The binder, an antibody Fv, covered a surface of bacterial General secretion pathway protein G made of short strands and the loops around them, including a loop rich in glycine and proline. All structures and binding effects described here were estimated by computation, and none was tested experimentally.

Target: MAKGDIKAIAAALDMYKLDNFAYPSTQQGLEALVKKPTGNPQPKNWNKDGYLKKLPVDPWGNPYQYLAPGTKGPFDLYSLGADGKEGGSDNDADIGNWDN

Starting design: VH: QVQLVQSGAEVKKPGSSVKVSCKASGGDFSGYRMHWVRQAPGQGLEYLGYILPFLDDTNYNEKFKGRVTITADKSTSTAYMELSSLRSEDTAVYYCARPSDNRLRPGLYYWGQGTMVTVSS VL: DVVMTQSPLSLPVTLGQPASISCRSSQSLVSSVGNTYLYWFQQRPGQSPRRLIYKLSNRDSGVPDRFSGSGSGTDFTLKISRVEAEDVGVYYCMQTIQLPYTFGQGTKLEIK

Residues are numbered sequentially along each chain, without an antibody numbering scheme. The heavy chain lay mainly over the target's P69–P74 loop, while the light chain reached target T26, Q27, Q65 and E86. Each mutant was built on and compared with the baseline, the best design up to that point.

## Heavy-chain R103G

R103, in CDR-H3, rested against target T71, K72 and W98 and formed a salt bridge with D76. When glycine was modeled there, the complex was destabilized, and the edit was dropped. The mutant could not be placed reliably on the target, but removing the whole side chain probably cost both packing and charge pairing.

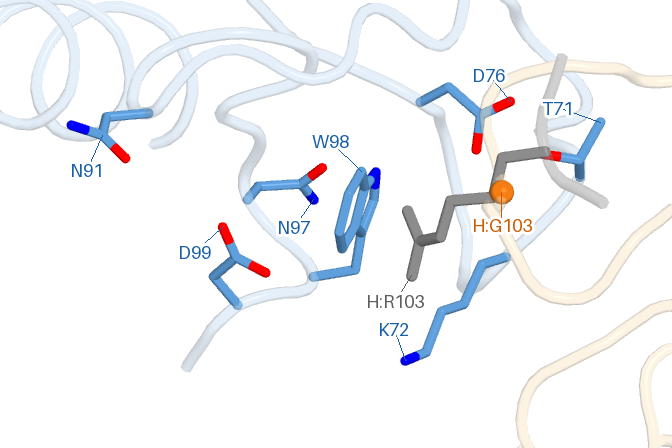
Heavy-chain R103G, with the old side chain in gray, the new residue in orange, and target residues including T71, K72, D76 and W98 in blue. Dashes in these pictures mark polar contacts in a single prediction; some don't hold up in repeat predictions, and the text doesn't count them.

## Heavy-chain Y32G

Y32, in CDR-H1, lay against target T71 and K72. The glycine mutant brought no predicted gain or loss, so tyrosine stayed. G32 only grazed T71, which suggested that the ring had contributed little despite its contacts.

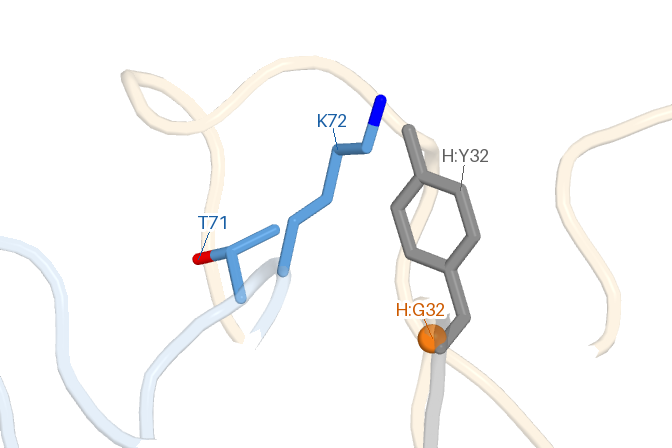
Heavy-chain Y32G beside target T71 and K72.

## Heavy-chain G31Y

G31, in CDR-H1, shared a backbone-to-backbone hydrogen bond with target G73. With tyrosine, the predicted grip neither tightened nor loosened, and the baseline stood. Y31 kept that bond and added packing against target K72, but heavy-chain D28 lost its salt bridge to the same lysine. The two changes may have canceled out.

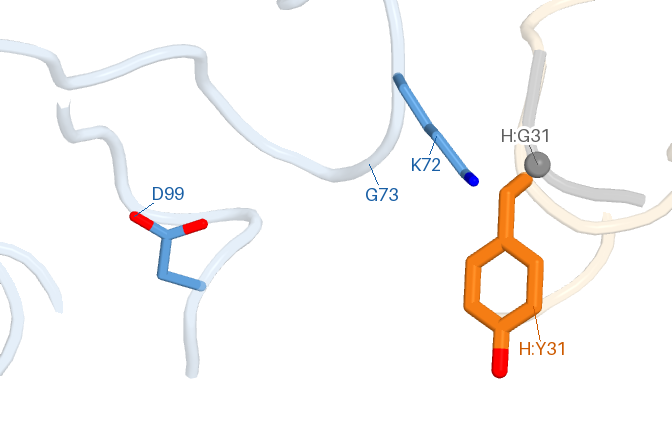
Heavy-chain G31Y near target K72 and G73.

## Heavy-chain P106R

P106, in CDR-H3, sat against target L67, a hydrophobic strand residue. Modeling arginine there greatly destabilized the complex, so proline stayed. No dependable binding arrangement emerged. A long, charged side chain probably suited this nonpolar contact poorly, and the loop may also have needed proline's rigidity.

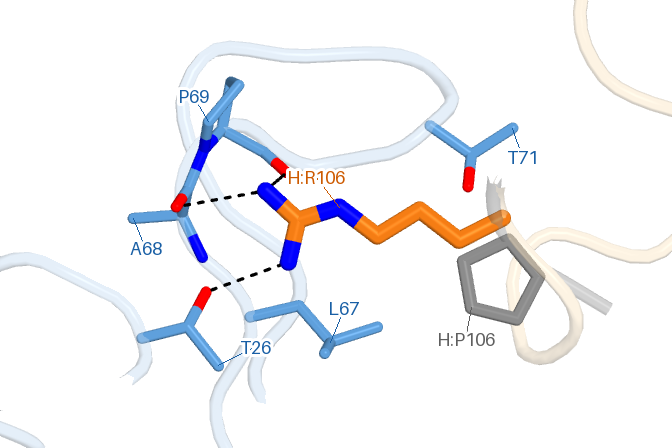
Heavy-chain P106R with target T26, L67, P69 and T71.

## Light-chain L99Y

L99, in CDR-L3, made a nonpolar contact with target P69. The tyrosine mutant was dropped, as it was predicted to bind far worse. Its position on the target was uncertain, leaving its contacts unknown. The larger, stiffer side chain may not have fitted beside the proline.

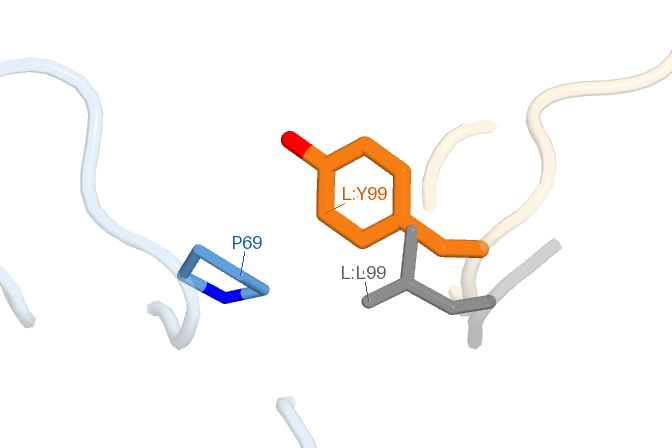
Light-chain L99Y beside target P69.

## Light-chain S28N

S28, in CDR-L1, only brushed target Q27. The computed grip was about the same with asparagine, and the edit was not kept. N28 made the same glancing contact, so the position was probably too peripheral for an exchange of small polar residues to matter.

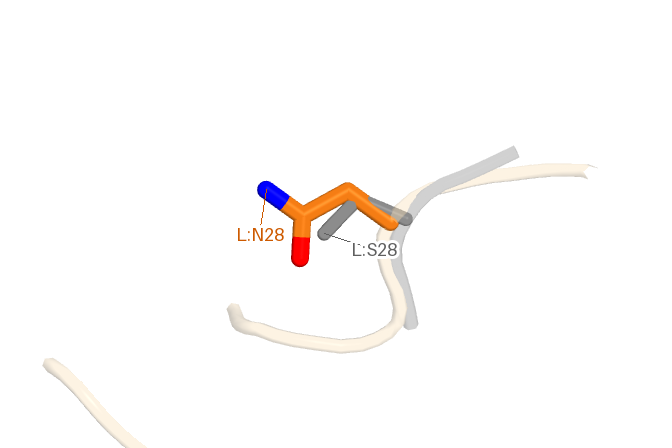
Light-chain S28N, with no target residue close enough to be drawn.

## Heavy-chain L104Y

L104, in CDR-H3, contacted target Y78 and G87. When tyrosine was modeled, the complex was stabilized, and this mutant became the baseline. Y104 retained both contacts and also reached target E86. Its broad ring likely covered more of the patch formed by the strand and the neighboring loop.

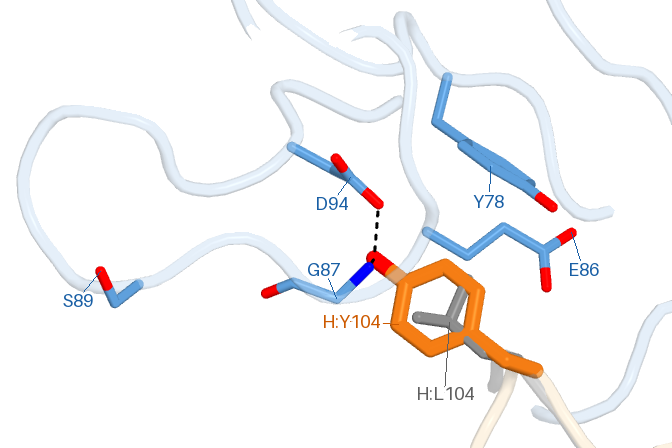
Heavy-chain L104Y with target Y78, E86, G87 and D94.

## Heavy-chain R33N

R33, in CDR-H1, leaned on target P69 and hydrogen-bonded to the backbone of G70, G73 and P74. The asparagine mutant was a keeper, predicted to bind far better, and R33N joined L104Y in the baseline.

N33 kept only the bonds to G70 and G73. Elsewhere, however, heavy-chain L52 gained contact with target P74, and heavy-chain D57 formed a salt bridge with target K17. A short amide could apparently satisfy the loop's exposed backbone while letting CDR-H2 settle closer than the long arginine had allowed.

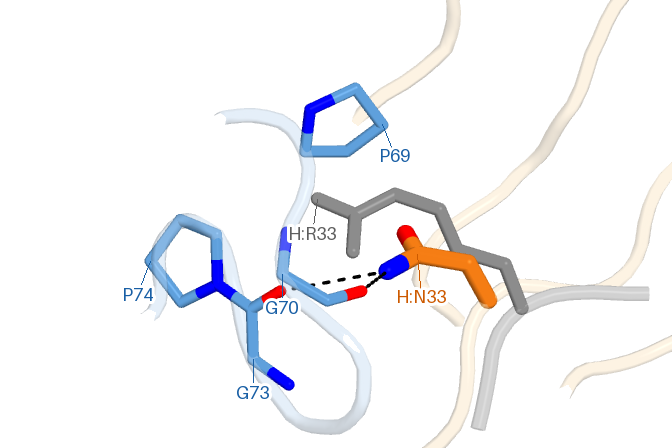
Heavy-chain R33N with target P69, G70, G73 and P74.

## Heavy-chain R103Y

In this baseline, R103 touched target W98 and hydrogen-bonded through its own backbone to target T71. With tyrosine, the predicted grip loosened, so arginine stayed. Y103 lay against both residues but lacked the hydrogen bond. Since glycine had also fared worse, arginine's flexible reach or its positive charge near target D76 may have mattered, although the earlier salt bridge was already absent.

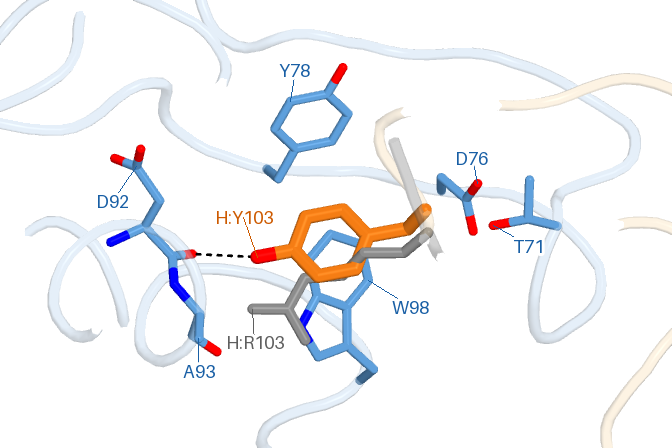
Heavy-chain R103Y with target T71, D76, Y78 and W98.

## Light-chain N35L

N35, in CDR-L1, formed a hydrogen bond with target Q65. Leucine destabilized the modeled complex and was not kept. L35 only skimmed target Q65 and E86, though heavy-chain L55 gained contact with target P74. Leucine is close to asparagine in size, but its side chain cannot hydrogen-bond, which probably explained the loss.

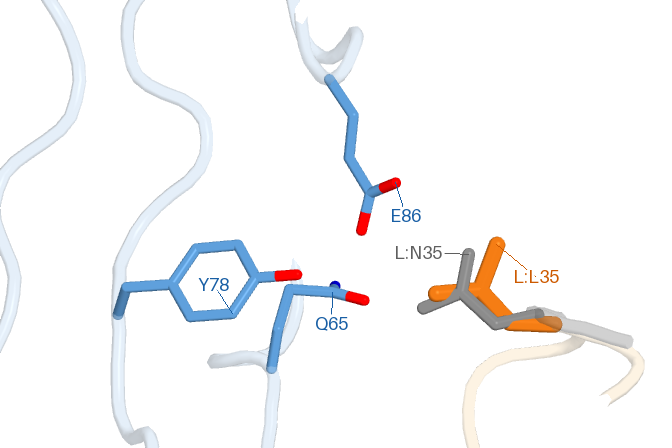
Light-chain N35L with target Q65, Y78 and E86.

## Light-chain I97Y

I97, in CDR-L3, nestled against target T26 and Q27, with a backbone-to-backbone hydrogen bond to the latter. The tyrosine mutant was predicted to bind worse and was dropped.

Y97 preserved those contacts, so they did not explain the result. Light-chain Q27 lost its hydrogen bond to target Q27, while light-chain S32 gained one to target E31 and heavy-chain L55 met target P74. The bulkier ring may have shifted nearby loops unfavorably.

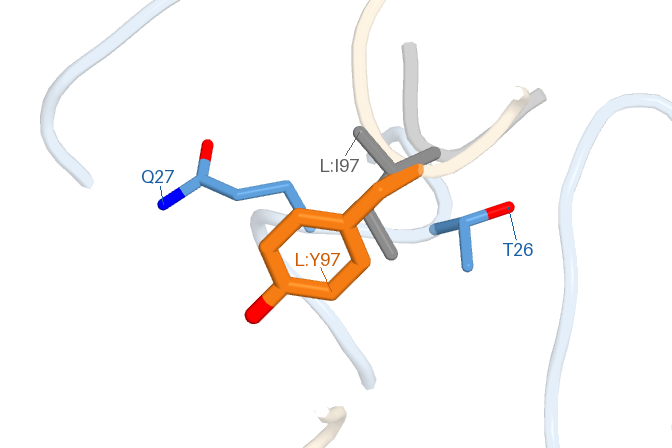
Light-chain I97Y beside target T26 and Q27.

## Light-chain K55G

K55, in CDR-L2, formed a salt bridge with target E86. With glycine, the computed grip loosened greatly, and lysine was retained. G55 had no lasting contact with the target.

The heavy chain was affected too: D28, G31 and L52 lost their interactions with target K72, G73 and P74 respectively, although N33 gained a backbone bond with target T71. The charge pair may therefore have helped orient the whole Fv.

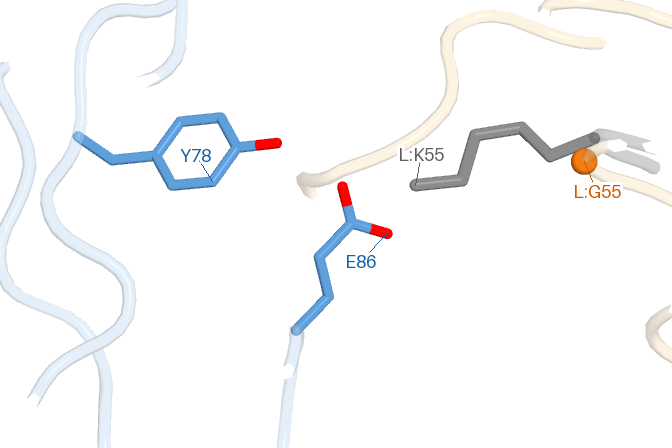
Light-chain K55G with target Y78 and E86.

## Heavy-chain L52V

L52, in CDR-H2, rested on target G73 and P74. When valine was modeled, the complex was stabilized, and the edit entered the baseline.

V52 kept both contacts. Heavy-chain N33 gained packing against target G73 and a backbone bond with T71, and heavy-chain L55 reached target P74. Meanwhile, heavy-chain G31 and R103 lost their backbone bonds to the target. The shorter side chain probably let its neighbors fit more snugly around the target loop.

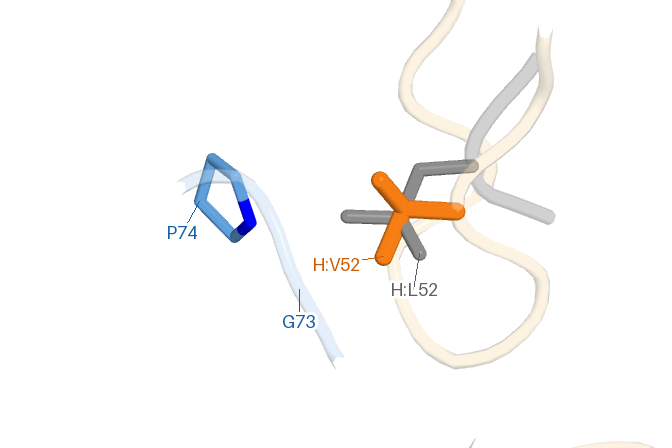
Heavy-chain L52V beside target G73 and P74.

## Heavy-chain P106L

P106 still sat against target L67. The leucine mutant was predicted to bind worse and was set aside. L106 kept that contact and added target G70, while heavy-chain R103 regained packing against target T71, so lost contacts were not the explanation. Together with the arginine result, this suggested that proline's compact ring held CDR-H3 in a favorable shape.

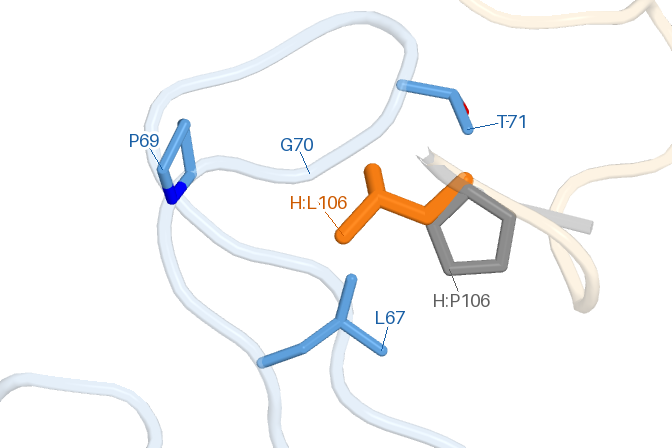
Heavy-chain P106L with target L67, P69, G70 and T71.

## Heavy-chain D57E

D57, in CDR-H2, formed a salt bridge with target K17. With glutamate, the predicted grip was essentially unchanged, so aspartate stayed. E57 made the same bridge, the flexible lysine presumably accommodating the extra length.

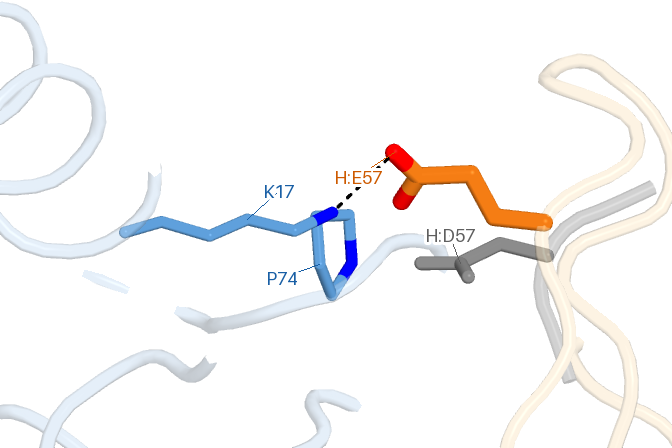
Heavy-chain D57E with target K17 and P74.

## The best design

The best design combined heavy-chain R33N, L52V and L104Y. It was predicted to bind far better than the starting design, and its interface was modeled with confidence.

Final design: VH: QVQLVQSGAEVKKPGSSVKVSCKASGGDFSGYNMHWVRQAPGQGLEYLGYIVPFLDDTNYNEKFKGRVTITADKSTSTAYMELSSLRSEDTAVYYCARPSDNRYRPGLYYWGQGTMVTVSS VL: DVVMTQSPLSLPVTLGQPASISCRSSQSLVSSVGNTYLYWFQQRPGQSPRRLIYKLSNRDSGVPDRFSGSGSGTDFTLKISRVEAEDVGVYYCMQTIQLPYTFGQGTKLEIK

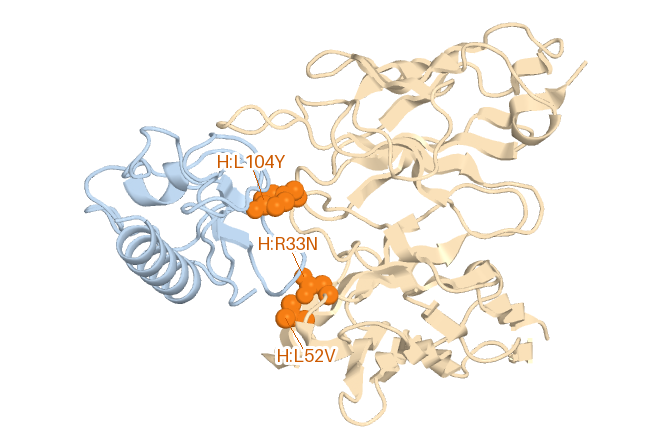
The whole final complex, with the target in pale blue, the binder in pale orange and the side chains that differ from the start as orange spheres.

## What the target wanted

Against the target's P69–P74 loop, the predictions favored compact heavy-chain residues: an amide at 33 to bond with the backbone and a small hydrophobic side chain at 52. In CDR-H3 they favored arginine at 103 beside target W98, proline at 106 against target L67, and tyrosine at 104, which in the final model covered target Y78, E86 and G87 and hydrogen-bonded to D94. On the light chain, they favored a positive charge at 55 for target E86, a hydrogen-bonding side chain at 35 for target Q65, and aliphatic residues at 97 and 99.

Heavy-chain 31, 32 and 57 and light-chain 28 each tolerated the one edit tried. The changes to avoid, according to the predictions, were tyrosine at light-chain 97 or 99, loss of the polar pairings with target Q65 and E86, and replacement of heavy-chain R103 or P106.